The target is the molybdopterin synthase sulfur carrier subunit from Pseudomonadota: MSKELTVRYFAMFRENAGKTEERVTTSAATAADLFRELHDRHGSAEPLAHCKVAINDEMASWDSVLTDGDTVLLFPPVAGG

The starting binder is an antibody Fv: VH: QITLKESGPTLVKPTQTLTLTCSFSGFSLDSEDEAIGWIRQPPGKALEWLALILEFGVGFHTTSLKTRLTISKDTSKNQVVLTMTNMDPVDTATYYCARIRVGSSGDKGPGLIWGQGTTVTVSS VL: ELVLTQPPSVSAAPGQKVTISCSGSSSFSDDNKVSWYQQLPGTAPKLLIYDNNKRPSGIPDRFSGSKSGTSATLGITGLQTGDEADYYCGTVDYEDFLRVFGGGTELTVL

The two are predicted to dock like this:
């Protein structure tokens, strides 16, 4: 089923997306499905295992189910050393 | 140009709460690529990363100390605050804050810059 | 629980070369990027190498890094007495998004 989400991007994800935040209409069921859809769209190379996600201001698992109206924050790895 | 300085008590009694402040200049933590981390080093021992705070105020804490640590920022003062509860003599260490660039791949590098450190002794 | 293991000490004469190893536990993989830090006595650590083999501006090319599988190596050629320091490797632990450090290696230049 289609749902509307707010997605916020950190750092290189923001650079790849060209924006800090966007509204996304998607049929993605889980955070992981959304991550892969957005990476295909924006061309990011970072593996999901190196990243973190928050849903509605709480850190979440990649298996978390997405609900219409959710705010999803995507965190790339912290750079450097 | 970029500088960081740690401040706080140098002596703390067991069970007390430690509050450390990182005062910085030469960058803004409201900038999309900037983060501040806290690292400690017990005397004669290895470095241990404690916590990280990003833009938007999102914090990450080492799992073993997660219930004892709080990290927060005040961007109007260019400060980050680390709080550690229930201090114990094993927490005696030099505490550093450091500036880290978050996340562009490629040529930018990490930009990791350390403060001078502050030594905290936990003793009766 | 990612653990990085370094030899406790290494030594060599001025002008010679040393290498310092950094071996990771089972969760340390090809995906982990390694950094190296120099800590001169009484000072804060300084970044020498990031992303396995890249040098920040101001670090001379006699410092080099490499990584293969579960092991990383810092190389120092043309040793100078000013290189006497502790050297640490580090990488990101993706469980908590923080860095883990090796135990450190004391370099003595004799």
């Amino acid at each position: 089923m289609s749902k509307e989400l707010t997605v916020r991007y950190f750092a290189m994800f923001r650079e790849n997306a060209g924006k800090t935040e966007e509204r996304v209409t998607t049929s993605a069921a889980t955070a992981a499905d959304l991550f892969r859809e957005l990476h295909d769209r924006h061309g990011s190379a970072e593996p999901l295992a190196h990243c973190k996600v928050a849903i509605n201001d709480e850190m979440a698992s990649w298996d978390s189910v997405l609900t219409d109206g959710d705010t999803v924050l995507l965190f790339p790895p912290v750079a450097g050393g | 140009q970029i500088t960081l300085k740690e401040s706080g008590p140098t002596l703390v009694k067991p069970t007390q709460t430690l509050t450390l402040t990182c005062s910085f200049s030469g960058f803004s933590l409201d900038s999309e690529d900037e983060a501040i981390g806290w690292i400690r080093q017990p005397p004669g021992k290895a470095l241990e990363w404690l916590a990280l705070i990003l833009e938007f105020g999102v914090g990450f804490h080492t799992t073993s100390l997660k219930t004892r640590l709080t990290i927060s920022k005040d961007t109007s003062k260019n400060q980050v605050v680390l709080t550690m509860t229930n201090m114990d003599p094993v927490d005696t260490a030099t505490y550093y804050c450091a500036r880290i660039r978050v996340g562009s791949s490629g040529d930018k590098g990490p930009g990791l810059i350390w403060g001078q450190g502050t030594t905290v002794t936990v003793s009766s | 629980e990612l653990v990085l293991t370094q030899p406790p000490s290494v030594s060599a004469a001025p002008g010679q070369k040393v290498t310092i190893s950094c071996s990771g536990s089972s969760s340390f993989s090809d995906d982990n990027k390694v950094s190296w830090y120099q800590q001169l006595p009484g000072t804060a650590p300084k970044l020498l190498i990031y992303d396995n083999n890249k040098r920040p501006s101001g670090i001379p090319d006699r410092f080099s890094g490499s990584k293969s599988g579960t092991s990383a190596t810092l190389g120092i050629t043309g040793l100078q007495t000013g290189d006497e320091a502790d050297y640490y490797c580090g990488t990101v632990d993706y469980e908590d998004f923080l860095r883990v450090f090796g135990g450190g290696t004391e370099l003595t230049v004799l």

The target site includes a strand surface where hydrophobic F10, A54, L73 and F75 are joined by charged R8 and K52. Helices contribute M12, R14, E15 and H50, and the chain ends in a tail running from P76 and P77 through V78 and A79 to G80 and G81.

Binder residues are always marked heavy or light, and unmarked residues belong to the target. Numbering is sequential along each chain. Both the structures and the binding outcomes drawn from them are computed, not measured.

## Trial 1: heavy I100K

With heavy I100K in CDR-H3, predicted binding is essentially unchanged, and the start remains the running best. Neither version is placed reliably on the target, so the added charge has no contacts to interpret.

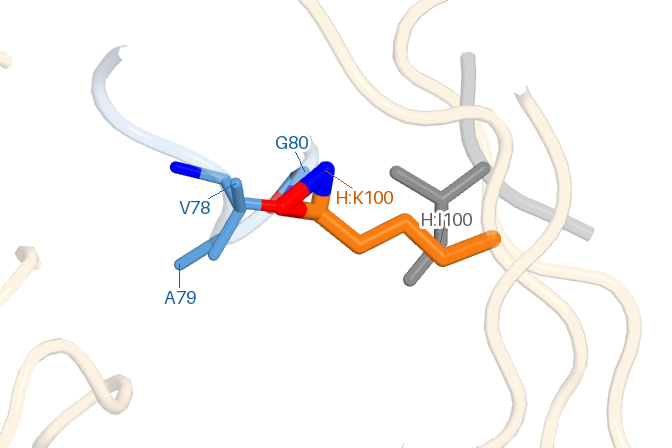
Heavy I100K with target V78, A79 and G80, showing the old side chain in gray, the new one in orange and target residues in blue. In every panel, a dashed line is a polar contact in that particular model; some don't hold up in repeat predictions, and the text doesn't count them.

## Trial 2: heavy S104F

Heavy S104F, also in CDR-H3, is predicted to weaken binding. A small hydroxyl side chain becomes a bulky ring, but both poses are too uncertain to explain the loss.

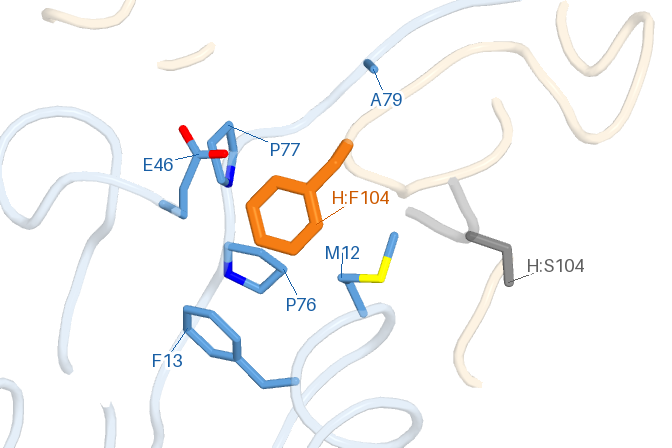
Heavy S104F with target M12, F13 and P77, the old binder overlaid on the new pose.

## Trial 3: heavy V58I

Predicted affinity holds about level with heavy V58I in CDR-H2, so the swap is not kept. The extra carbon leaves the docking unresolved.

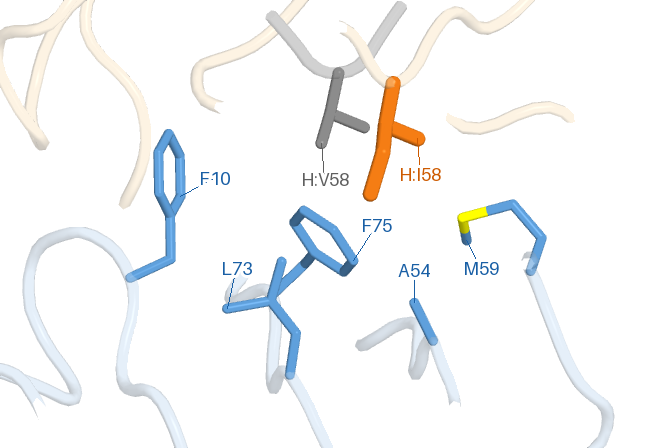
Heavy V58I with target F10, A54, M59, L73 and F75.

## Trial 4: heavy E55D

Heavy E55D in CDR-H2 reduces predicted binding. The charge survives on a shorter side chain, so reach may matter, though neither model offers dependable contacts.

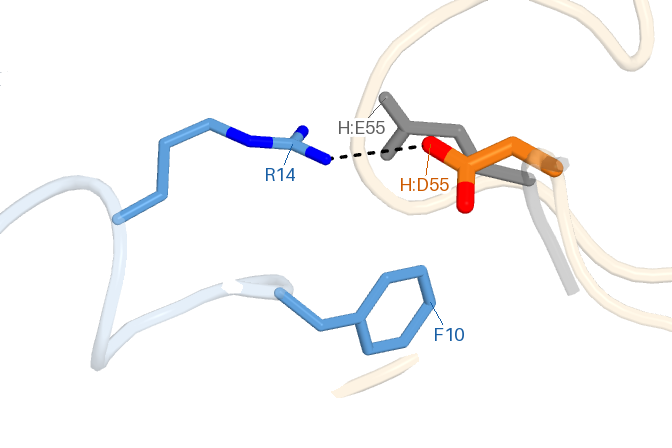
Heavy E55D with target F10 and R14.

## Trial 5: light Y94S

Predicted affinity falls with light Y94S. CDR-L3 gives up an aromatic ring, but with placement doubtful before and after, no specific contact accounts for the drop.

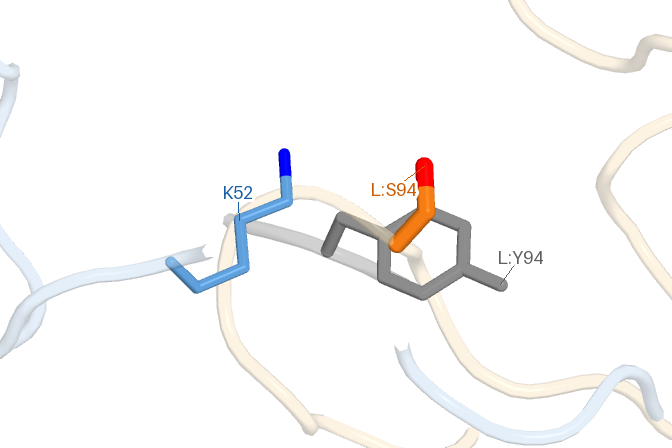
Light Y94S with target K52, the old binder overlaid on the new pose.

## Trial 6: light V92L

Light V92L in CDR-L3 is predicted to strengthen binding greatly and becomes the running best. A credible pose now emerges, with light L92 resting against V78 and G80. Leucine extends farther than valine, which plausibly lets it reach the nonpolar tail and hold it in place.

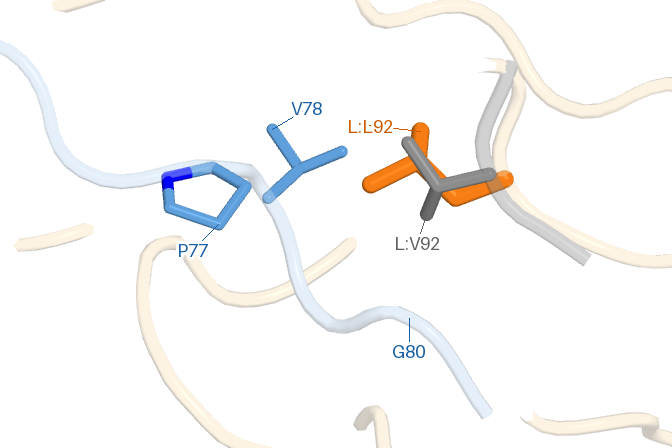
Light V92L with target P77, V78 and G80.

## Trial 7: light S35T

Adding light S35T in CDR-L1 to the new running best reduces predicted binding. Serine grazes G81, while threonine grazes G80 too. Heavy I100, heavy V102 and light Y50 all gain packing against the tail, so the contacts do not explain the decline.

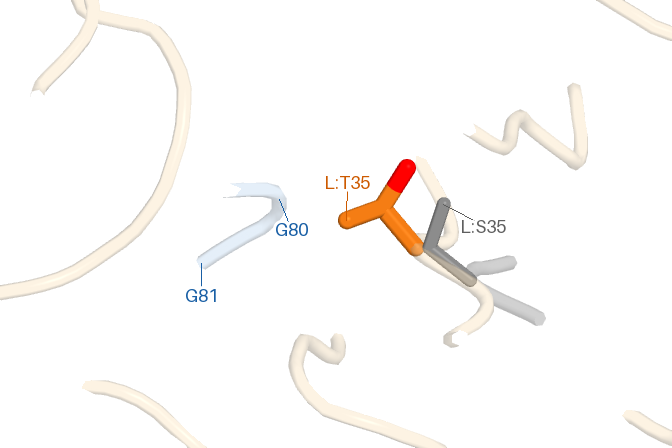
Light S35T with target G80 and G81.

## Trial 8: heavy E55W

Heavy E55W is predicted to weaken binding. Both residues lie against F10, but tryptophan cannot keep the salt bridge to R14. Heavy F56 also leaves R8, while light F97 gains V78. Since aspartate fared poorly too, glutamate's combination of length and charge may suit this spot.

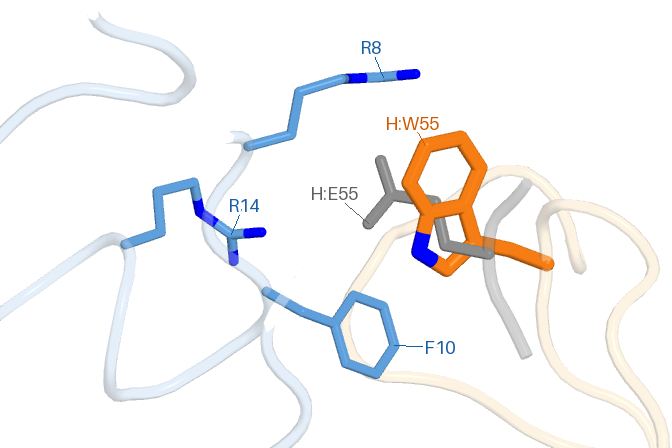
Heavy E55W with target R8, F10 and R14.

## Trial 9: light Y50W

The framework swap light Y50W lowers predicted affinity. Tyrosine brushes G81, and the larger ring brushes both terminal glycines. Tail contacts appear elsewhere, including a hydrogen bond from light Y37 to the G81 backbone, leaving the cause of the loss unclear.

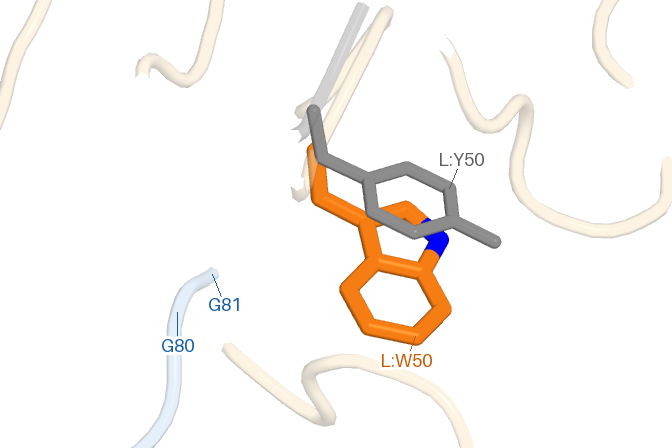
Light Y50W with target G80 and G81.

## Trial 10: light K33H

Predicted binding is reduced by light K33H in CDR-L1. Lysine makes glancing contact with G80 and G81, whereas histidine makes none consistently. A long, positive side chain may better suit the end of the target chain, though no salt bridge is seen.

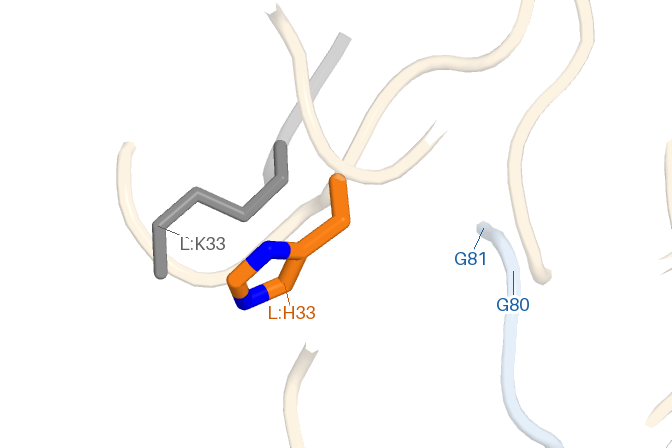
Light K33H with target G80 and G81.

## Trial 11: heavy F56N

With heavy F56N in CDR-H2, predicted affinity falls. The ring sits against R8 and F10, while asparagine only skims F10 and F75. Despite some gains elsewhere, heavy G103 and light R99 lose hydrogen bonds to the tail and heavy F60 leaves K52, suggesting that the ring steadies the wider interface.

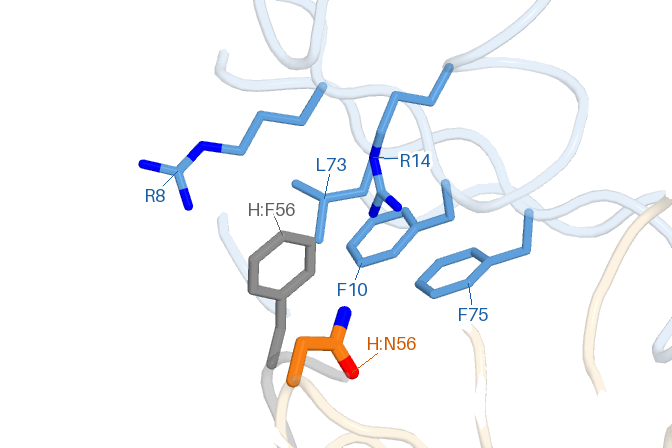
Heavy F56N with target R8, F10, R14, L73 and F75.

## Trial 12: heavy V102L

With heavy V102L in CDR-H3, predicted affinity rises sharply, and the swap joins light V92L in the running best. Valine contacts A11, whereas leucine meets the F10 ring, a larger hydrophobic partner. Heavy E32 gains F10 packing and a salt bridge to R8, and heavy G103 adds a backbone hydrogen bond with M12.

An unfavorable approach between the negative charges of heavy D33 and target E15 also disappears. Together these changes seem to outweigh losing the heavy E55 salt bridge to R14 and the heavy L54 contact with F10.

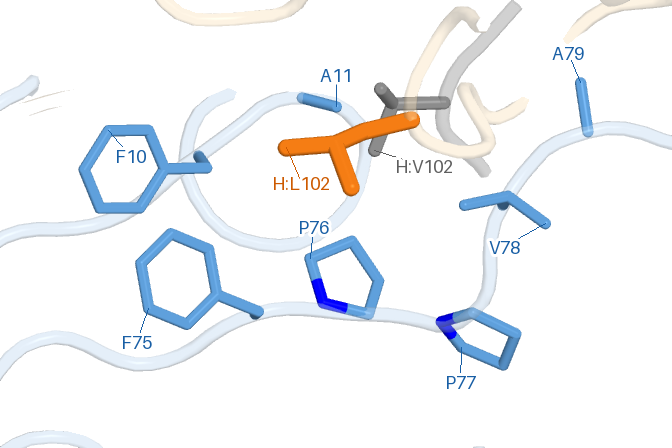
Heavy V102L with target F10, A11 and F75 through A79.

## Trial 13: heavy G103Y

Against this running best, heavy G103Y in CDR-H3 is predicted to weaken binding. The backbone hydrogen bonds to M12 and P77 persist, and tyrosine adds packing with M12 and A79. The contacts show no penalty, but glycine may allow a loop shape that tyrosine strains.

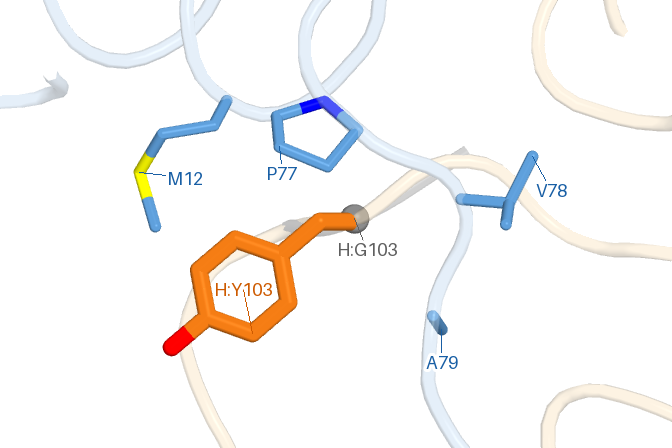
Heavy G103Y with target M12, P77, V78 and A79.

## Trial 14: heavy F56T

Heavy F56T reduces predicted binding. Threonine retains F10 and L73 but loses R8. Heavy E32 shifts from R8 and F10 to R14, and heavy G111 loses its backbone hydrogen bond with G80. As with asparagine, a small polar residue seems unable to span the surface that the ring covers.

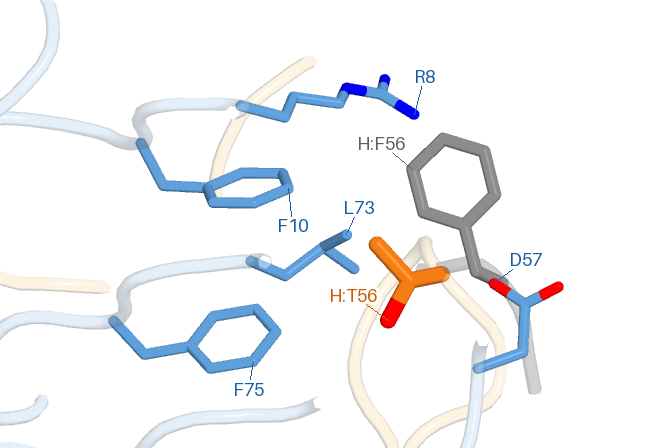
Heavy F56T with target R8, F10, D57, L73 and F75.

## Trial 15: light R99T

Predicted affinity drops with light R99T in CDR-L3. Arginine hydrogen-bonds to the A79 backbone, while threonine, probably too short for that, just grazes G81. Heavy G111 and heavy L112 also lose their hold on the terminal glycines.

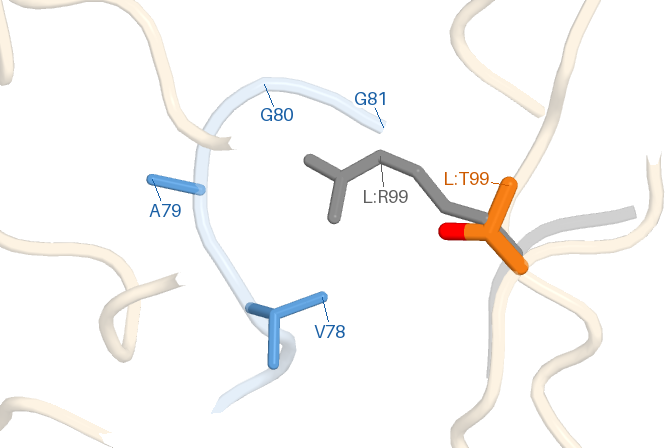
Light R99T with target V78, A79, G80 and G81.

## Trial 16: light Y94Q

Light Y94Q is predicted to weaken binding severely. Tyrosine lies against H50 and P77 while its backbone hydrogen-bonds to K52, but with glutamine no reliable pose remains. Serine also lost ground here, which points to the aromatic side chain as the important feature.

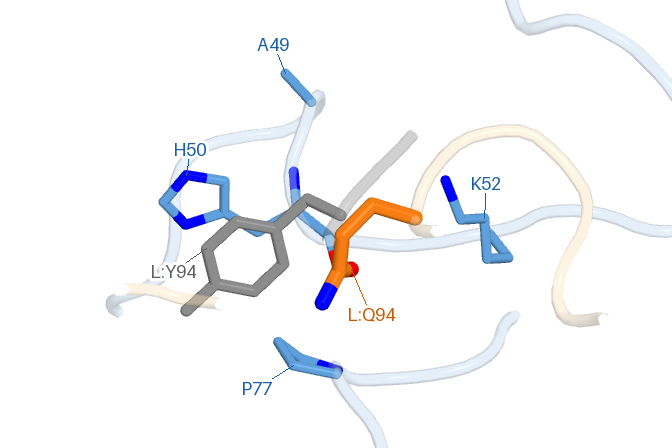
Light Y94Q with target A49, H50, K52 and P77.

## Trial 17: light L92I

Predicted binding is greatly reduced by light L92I. Leucine nestles against P77 and V78, whereas its isomer leaves the docking uncertain. Isoleucine and the original valine both branch right next to the backbone, so shape probably matters here beyond hydrophobicity alone.

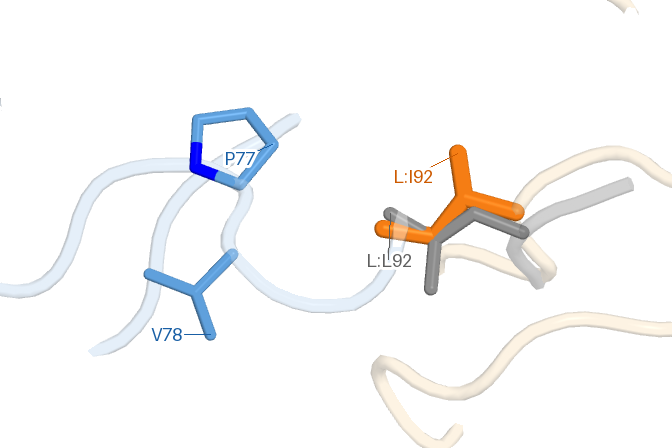
Light L92I with target P77 and V78.

## Trial 18: light E95Y

With light E95Y in CDR-L3, predicted affinity falls steeply. Its backbone hydrogen bond to K52 survives. Heavy G111 and light L47 lose tail contacts, but others form, so the contacts hardly explain a drop this large. Removing a negative charge near K52 may contribute.

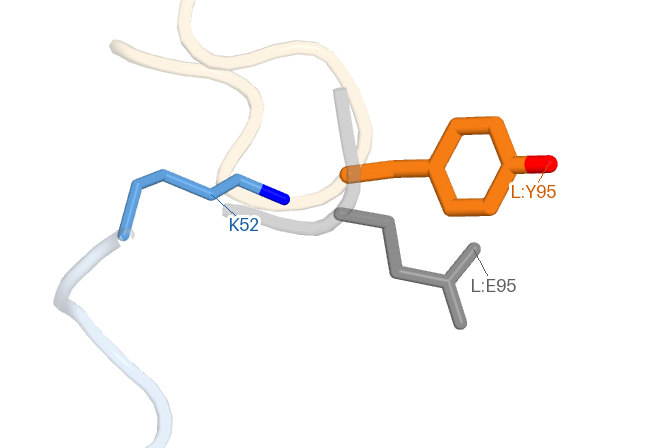
Light E95Y with target K52.

## What this target wants

The best design overall carries light V92L and heavy V102L: VH: QITLKESGPTLVKPTQTLTLTCSFSGFSLDSEDEAIGWIRQPPGKALEWLALILEFGVGFHTTSLKTRLTISKDTSKNQVVLTMTNMDPVDTATYYCARIRLGSSGDKGPGLIWGQGTTVTVSS VL: ELVLTQPPSVSAAPGQKVTISCSGSSSFSDDNKVSWYQQLPGTAPKLLIYDNNKRPSGIPDRFSGSKSGTSATLGITGLQTGDEADYYCGTLDYEDFLRVFGGGTELTVL

Its predicted binding is greatly improved over the start, although the modelled interface is only moderately confident.

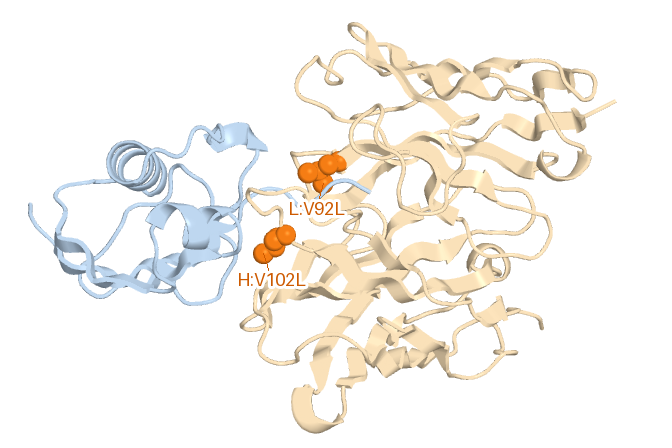
The final complex, with the target pale blue, the binder pale orange and the side chains from light V92L and heavy V102L as orange spheres.

The predictions favor leucine at two hydrophobic spots: light 92 against P77 and V78, and heavy 102 against F10. They also favor aromatic rings at heavy 56, across R8, F10 and L73, and at light 94, against H50 and P77.

The end of the tail offers mostly backbone, and the preferred model holds it through hydrogen bonds from heavy R101, heavy G111, light Y37 and the long side chain of light R99. Glycine is preferred at heavy 103, lysine at light 33, and glutamate at heavy 55 and light 95, though few alternatives are tested.

The predictions disfavor valine or isoleucine at light 92, polar replacements for the two rings, and extra bulk at heavy 103, heavy 104, light 35 or light 50. Several of those bulkier swaps add contacts while predicted affinity falls, so new contacts alone are a poor reason to keep a swap.